# Mutational analysis of a nanobody designed against a DUF3024 domain protein

The target is a DUF3024 domain-containing protein from Desulfuromonadia, and the sequence used here may be a single domain of it.

Target sequence: MRRMSTVMELPELLKKRAEKLLFTFCQQAADDEFRPRHIRYRIEGLHINLYEVRRSAQNPEQHKQLPMAKLRYSPELNQWTLHHQNGEHWQLYLNITPTLELSKLFSAIQQDPLGFFWQE

The binder is a nanobody (VHH) of 119 residues, numbered sequentially along the chain rather than by an antibody scheme.

Starting design: QVQLQESGGGLVQSGGSLRLSCAASRNILSFRRMGWYRQAPGNQRELVASITNRGSTDYVDSVKGRFTISRDIAENTVYLQMNSLNPEDTAVYYCKGREYPDLKMYNYWGKGTQVTVSS

Predicted structure:
Amino acid sequence: MRRMSTVMELPELLKKRAEKLLFTFCQQAADDEFRPRHIRYRIEGLHINLYEVRRSAQNPEQHKQLPMAKLRYSPELNQWTLHHQNGEHWQLYLNITPTLELSKLFSAIQQDPLGFFWQE
Amino acid sequence: QVQLQESGGGLVQSGGSLRLSCAASRNILSFRRMGWYRQAPGNQRELVASITNRGSTDYVDSVKGRFTISRDIAENTVYLQMNSLNPEDTAVYYCKGREYPDLKMYNYWGKGTQVTVSS
């Protein structure tokens, strides 16, 4: 008899939709007319992590990774939450309601009206 | 419907100054970036200056130190202060706003205001 103990992963349809939006988001950041930004992502379990990759000002041959945003999927609530870095912790972004509509969360990150996601 | 209205253009002597205004029909912080572009006859429209919703500014090299982009959030207006003008600055100046609702890029343009710099 199989009693499954599995690592929770995004359902394939949700992952495919997320990857399409991630591609658009990263491409828009790279195409900025004044300040192109190099954004990468990693999908780990039910989380999407966004990072900015920058050249170090002190050592231009080195790159640093700047945490940008974390998106969490809740299978129980069938919704995503958006989180910003606050010190060493990830904090729920309260300027938007949790939603299944990932494009709204990526738009909130892109526009960043409170200045939480894009580092200077 | 977003509307951007430029004003403040005109004729000015070389070395003079002008201040352009761009009044928006809605909260300017709703745009990720607003900016000024210019187009001289026979040329492509080119970037001049931009300001993000967080207030970060950028300028093309040819105007650095002479032009300043700024804003008045309460008046929903973006400005371009143009000092030390020379005839090469003669162009139609356009205000632009950019936003990403639902991660789709939208660009909004004003109708432009003429700046003419005489020798």

The target site has a helical part, including L21, F25, Q28 and the stretch from S103 to Q111, and a loop part, comprising D32 to R35 and residues between D112 and E120. In the starting design, the binder's CDR3 lies against the helices, its CDR1 meets target Q110, Q111 and D32, and CDR2 and the framework surround target F34. Every structure and binding outcome described here is a computational prediction, not a measurement. Each trial is compared with the baseline, the best design up to that point.

## Trial 1: D to S at position 58 and R to P at position 98

Changing D to S at position 58 in CDR2 and R to P at position 98 in CDR3 is computed to be unfavorable. In the baseline, binder D58 rests against target F34 and R35 and forms a salt bridge with R35, while binder R98 pairs with target E33. The variant cannot be placed reliably on the target. Both charges are removed and proline also constrains the backbone, so the responsible change cannot be identified. The starting design remains the baseline.

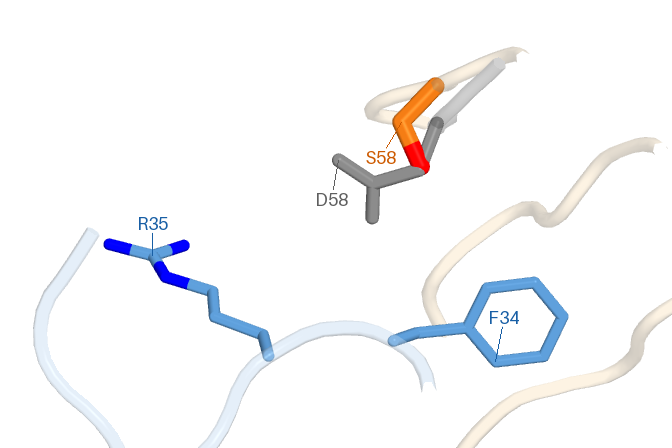
D to S at position 58 beside target F34 and R35, with the old side chain in gray, the new one in orange and target residues in blue. Each close-up shows one of several predicted models, with close polar atoms joined by dashes; the discussion ignores those that don't recur across predictions.

## Trial 2: R to G at position 54

With R to G at position 54 in CDR2, predicted affinity decreases. Binder R54 lies against target G115, hydrogen bonds to the backbone of W118 and forms a salt bridge with E120. Glycine has no side chain to reach this loop and makes CDR2 more flexible, either of which may explain why no dependable binding mode emerges. R54 is retained.

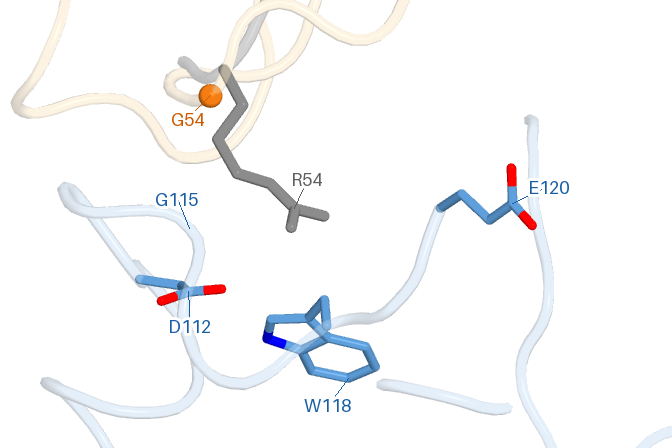
R to G at position 54, with target D112, G115, W118 and E120.

## Trial 3: D to Y at position 58

The mutation D to Y at position 58 is predicted to be deleterious. It replaces the carboxylate that pairs with target R35 by a large neutral ring, and the variant's position on the target becomes uncertain. Tyrosine can in principle stack with phenylalanine or arginine, but this result and trial 1 are both consistent with a preference for a negative charge beside R35. The baseline is unchanged.

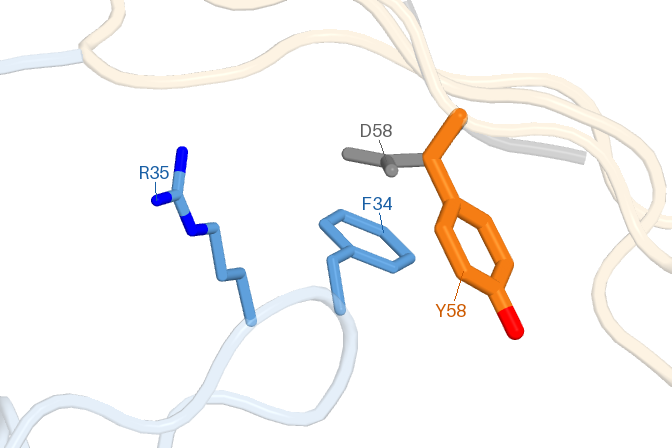
D to Y at position 58, with target F34 and R35.

## Trial 4: S to N at position 50 and P to V at position 101

Combining S to N at position 50 in CDR2 with P to V at position 101 in CDR3 gives a design that is predicted to bind far better. Binder N50 sits against target F34, as the serine did. Binder P101 grazes target S107 and Q111, whereas V101 grazes only S107.

More changes occur elsewhere. The backbone of binder S30 gains a hydrogen bond to target Q111, binder R54 gains contact with target L114, and binder R98 adds a salt bridge with target D32. Binder R32 loses its hydrogen bond to the target Q110 backbone, and R54 loses its links to target W118 and E120. Asparagine may fill the space beside F34 more fully, and removing proline may let CDR3 settle differently, but neither mutation can be credited alone. Both are carried forward in the new baseline.

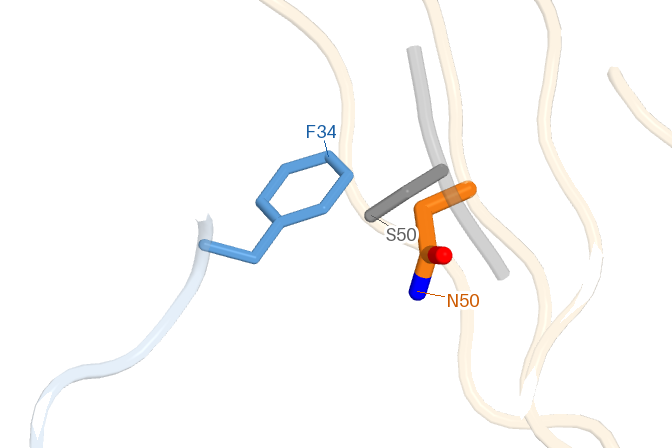
S to N at position 50, with target F34.

## Trial 5: E to I at position 99 and D to L at position 102

Predicted affinity decreases sharply when CDR3 receives E to I at position 99 and D to L at position 102. Binder E99 only brushes target Q111, and the backbone of binder D102 hydrogen bonds to target S107. The variant yields no credible complex. Exchanging two acids for hydrophobic residues may alter the loop's shape or its fit to this polar helix face, although this trial does not separate their effects. Neither is kept.

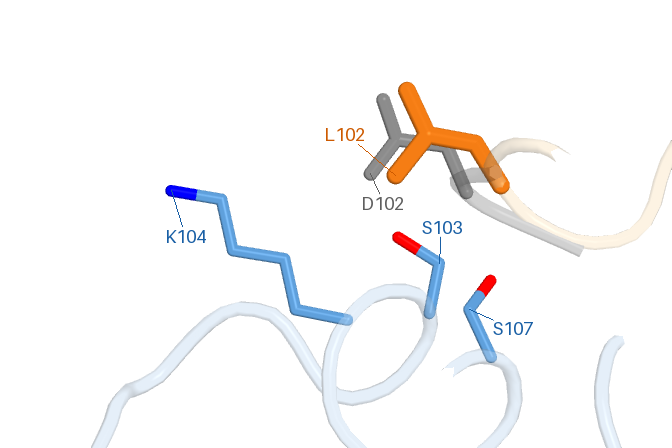
D to L at position 102, with target S103, K104 and S107.

## Trial 6: F to D at position 31 and R to S at position 32

The CDR1 pair F to D at position 31 and R to S at position 32 is computed to be strongly unfavorable. Binder F31 has only marginal contact with target Q111, while binder R32 lies along Q111 and hydrogen bonds to its backbone. The variant has no well-defined placement. Serine probably cannot match the reach of arginine, and aspartate puts a charge where a ring may support the loop, so either could contribute. The baseline stands.

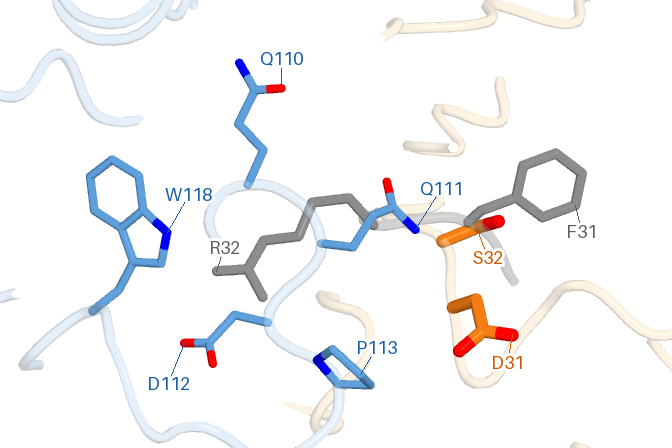
F to D at position 31 and R to S at position 32, with the variant overlaid on the earlier design's pose beside target Q110, Q111, D112, P113 and W118.

## Trial 7: N to L at position 50

A design with N to L at position 50 is predicted to bind much worse. Binder L50 still touches target F34. Elsewhere, binder R32 regains its hydrogen bond to the target Q110 backbone, and binder R54 loses contact with target L114. These small shifts do not explain the size of the loss. Although leucine seems a natural partner for phenylalanine, the flat, polar amide of asparagine may fit this space better. N50 stays.

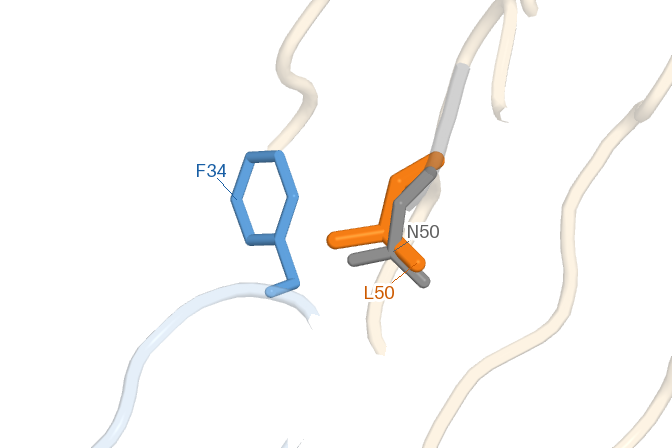
N to L at position 50, with target F34.

## Trial 8: K to R at position 96

The charge-preserving mutation K to R at position 96 in CDR3 is predicted to be deleterious. Both residues form a salt bridge with target E33. In the variant, binder R98 loses its salt bridge with target D32, binder R32 bonds to the target Q110 backbone, and binder D58 gains packing with target R35. The bulkier guanidinium group may fit less comfortably among the binder side chains around E33. K96 is retained.

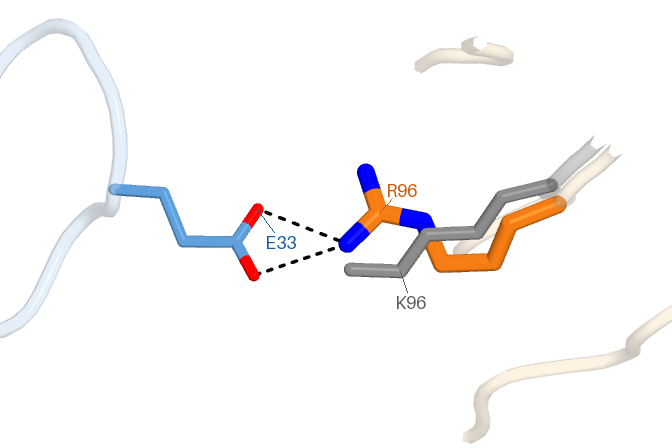
K to R at position 96, with target E33.

## Trial 9: D to L at position 102

On its own, D to L at position 102 produces a large decrease in predicted affinity. The backbone hydrogen bond to target S107 persists, and the leucine adds contact with target S103 and K104. These neighbors are polar and K104 is positively charged, so aspartate probably suits them better despite touching less surface. This mutation could be enough to account for trial 5, leaving the effect at position 99 unknown. It is not adopted.

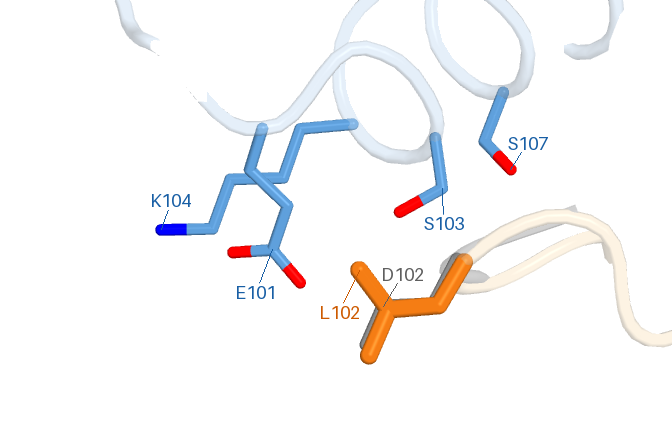
D to L at position 102, with target E101, S103, K104 and S107.

## Trial 10: R to K at position 98 and L to Y at position 103

Introducing R to K at position 98 and L to Y at position 103, both in CDR3, is computed to be highly unfavorable. In the baseline, binder R98 pairs with target D32 and E33. Binder L103 nestles among target L21, T24, F25, S103 and F106, with backbone hydrogen bonds to Q28 and S107.

The variant docks differently. Binder K98 bonds to the target G115 backbone and pairs with E120, while binder Y103 lies against target K64 and L66 and makes a backbone hydrogen bond to Q119. Tyrosine may be too large for the original pocket, but the mutations are not tested separately. Both are discarded.

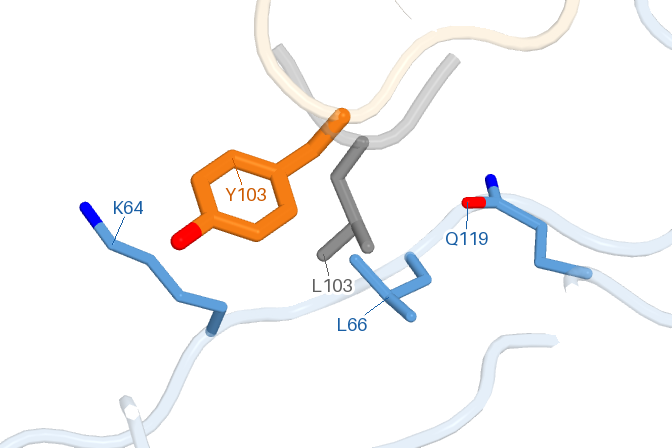
L to Y at position 103, with the old binder overlaid on the new pose beside target K64, L66 and Q119.

## Trial 11: Y to N at position 100

The mutation Y to N at position 100 in CDR3 is predicted to be strongly deleterious. Binder Y100 leans on target Q110, and its backbone hydrogen bonds to Q111. With asparagine, no reliable arrangement of the complex is found. Since the backbone bond is in principle still available, the loss of the broad ring against Q110 is the likelier cause. Y100 is kept.

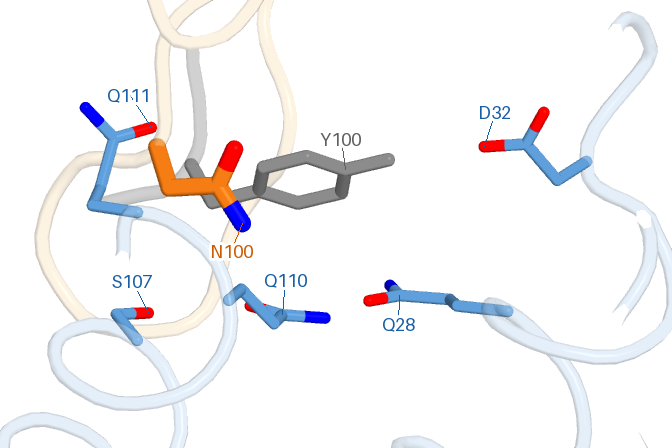
Y to N at position 100, with the variant overlaid on the earlier design's pose beside target Q28, D32, S107, Q110 and Q111.

## Trial 12: L to F at position 103

With L to F at position 103, the nanobody is predicted to bind far worse. Leucine occupies the largely hydrophobic pocket lined by target L21, F25 and F106, whereas the phenylalanine variant cannot be positioned with confidence. Together with trial 10, this suggests that the pocket accommodates a branched aliphatic side chain but not a rigid aromatic ring. The baseline keeps L103.

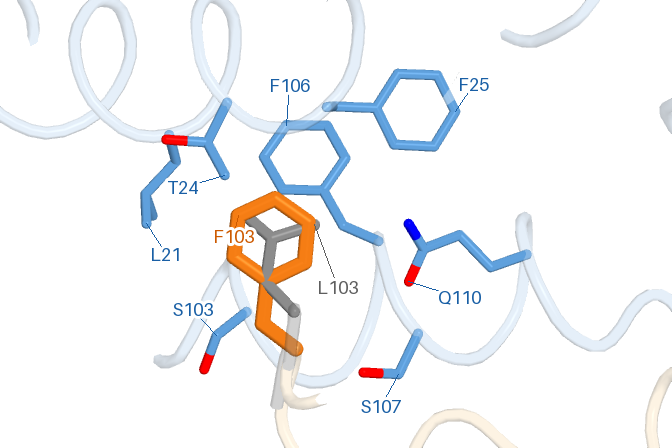
L to F at position 103, with target L21, T24, F25, S103, F106, S107 and Q110.

## Trial 13: F to M at position 31

Predicted affinity decreases greatly with F to M at position 31. The light contact of binder F31 with target Q111 gives way to no consistent contact at all. Binder D58 loses its salt bridge with target R35, and binder R32 approaches the like-charged target R37. New contacts, from binder R32 to the target Q110 backbone and from binder Y100 to target Q28, apparently do not compensate. These dispersed changes suggest that F31 acts indirectly, perhaps by shaping CDR1. Methionine is not carried forward.

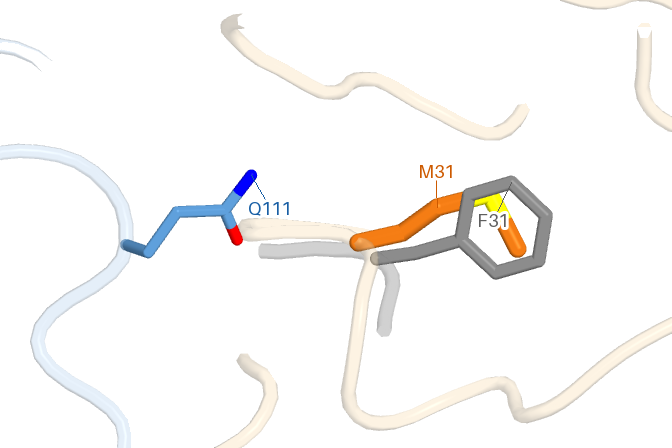
F to M at position 31, with target Q111.

## Trial 14: F to W at position 31

Changing F to W at position 31 is computed to be very unfavorable. The variant has no trustworthy binding mode, which the slight contact between binder F31 and target Q111 does not explain. With methionine, tryptophan and, in a pair, aspartate all scoring poorly, CDR1 may depend on the particular size and shape of phenylalanine. F31 remains.

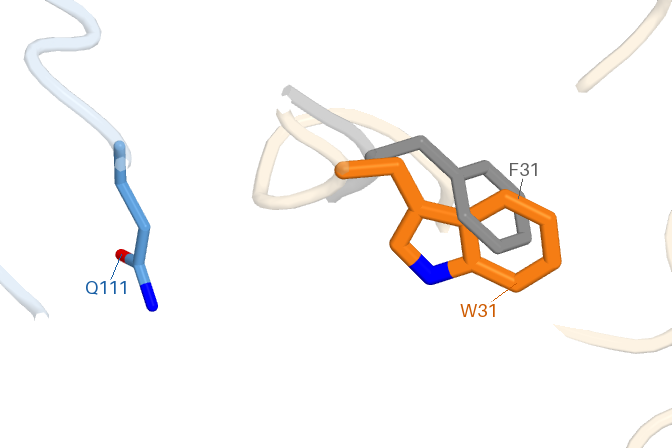
F to W at position 31, with target Q111.

## Trial 15: N to E at position 53 and S to V at position 56

The CDR2 mutations N to E at position 53 and S to V at position 56 are together predicted to be severely deleterious. Binder N53 hydrogen bonds to the target Q111 backbone, and binder S56 skims target R35 and E120. The variant's placement is unresolved. Glutamate cannot donate a hydrogen bond as asparagine does and brings negative charge near target D112, though valine may also contribute. The baseline is unchanged.

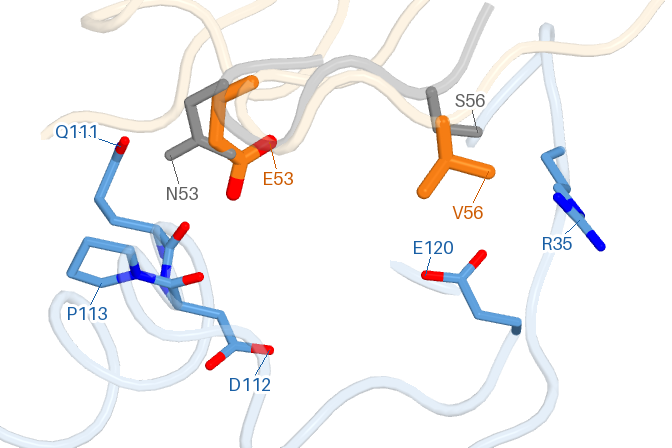
N to E at position 53 and S to V at position 56, with target R35, Q111, D112, P113 and E120.

## Trial 16: D to E at position 102

A design carrying D to E at position 102 is predicted to bind much worse. Binder E102 keeps the backbone hydrogen bond to target S107 and adds contact with K104, while binder R32 bonds to the target Q110 backbone. Nothing in these contacts accounts for the loss. Since both leucine and glutamate fare poorly, the short length of aspartate may matter as well as its charge. D102 is retained.

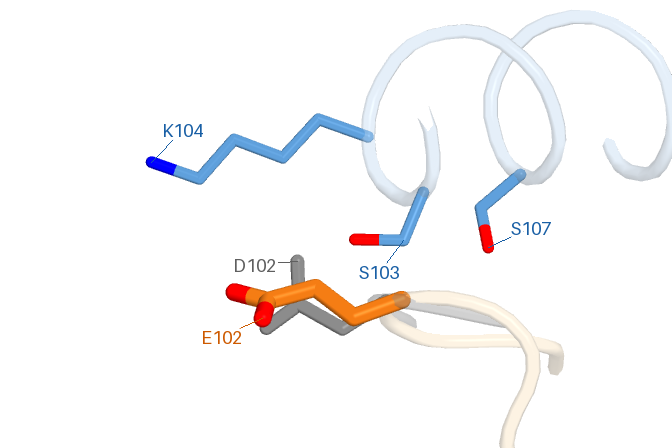
D to E at position 102, with target S103, K104 and S107.

## Trial 17: R to Q at position 98

The mutation R to Q at position 98 is predicted to be beneficial. Binder R98 forms salt bridges with target D32 and E33, whereas Q98 makes no persistent contact with the target, so direct contacts do not explain the gain. Binder R33 and K96 already pair with these acids, and a neutral residue may relieve crowding of positive charge. The proline and lysine tried here earlier came with other mutations, so they do not test this idea. Q98 joins the baseline.

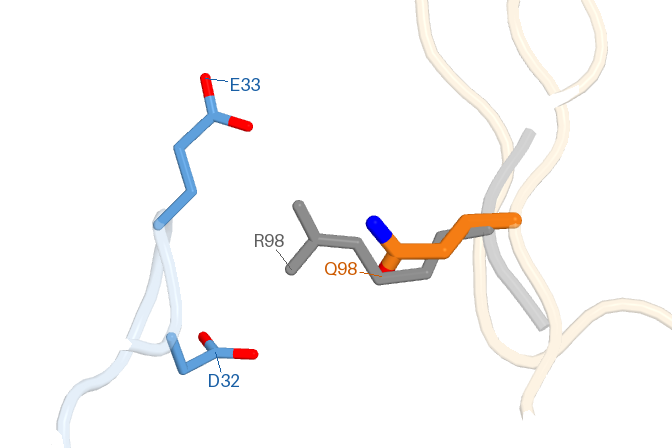
R to Q at position 98, with target D32 and E33.

## Final design

The best design carries S to N at position 50, R to Q at position 98 and P to V at position 101. It is predicted to bind far better than the starting design, and its interface is modelled with confidence.

Final sequence: QVQLQESGGGLVQSGGSLRLSCAASRNILSFRRMGWYRQAPGNQRELVANITNRGSTDYVDSVKGRFTISRDIAENTVYLQMNSLNPEDTAVYYCKGQEYVDLKMYNYWGKGTQVTVSS

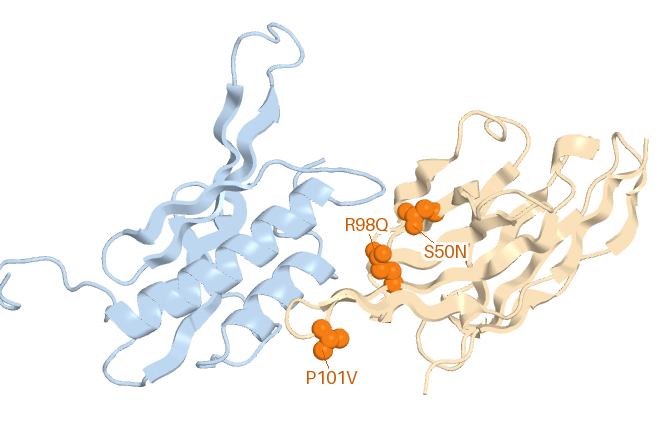
The whole final complex, with the target in pale blue, the binder in pale orange and the side chains that differ from the start as orange spheres.

## What the predictions favor at this site

On the helices, the predictions favor leucine at binder position 103, seated among target L21, F25, S103 and F106, and tyrosine at position 100 against target Q110. Position 102 is best served by aspartate, which in the final design forms a salt bridge with target K104. Backbone hydrogen bonds from these three residues to target Q28, S107 and Q111 complete the CDR3 contact. Binder S30, R32 and N53 also converge on Q111, and phenylalanine is preferred at position 31 despite its minimal contact.

On the loops, the favored binder offers one partner for each charge: R33 for target D32, K96 for target E33 and D58 for target R35. Binder Y37 also hydrogen bonds to E33, and neutral glutamine is preferred to an additional arginine at position 98. Target F34 is enclosed by binder R33, L47 and N50, the last introduced together with V101, while the long side chain of binder R54 reaches target P113 to G115.

The predictions argue against aromatic rings at position 103, leucine at positions 50 and 102, tyrosine at position 58, and shortened side chains at positions 54 and 100. Even conservative exchanges at positions 31, 96 and 102 lower predicted affinity, which suggests that precise size and shape count for more here than extra contacts.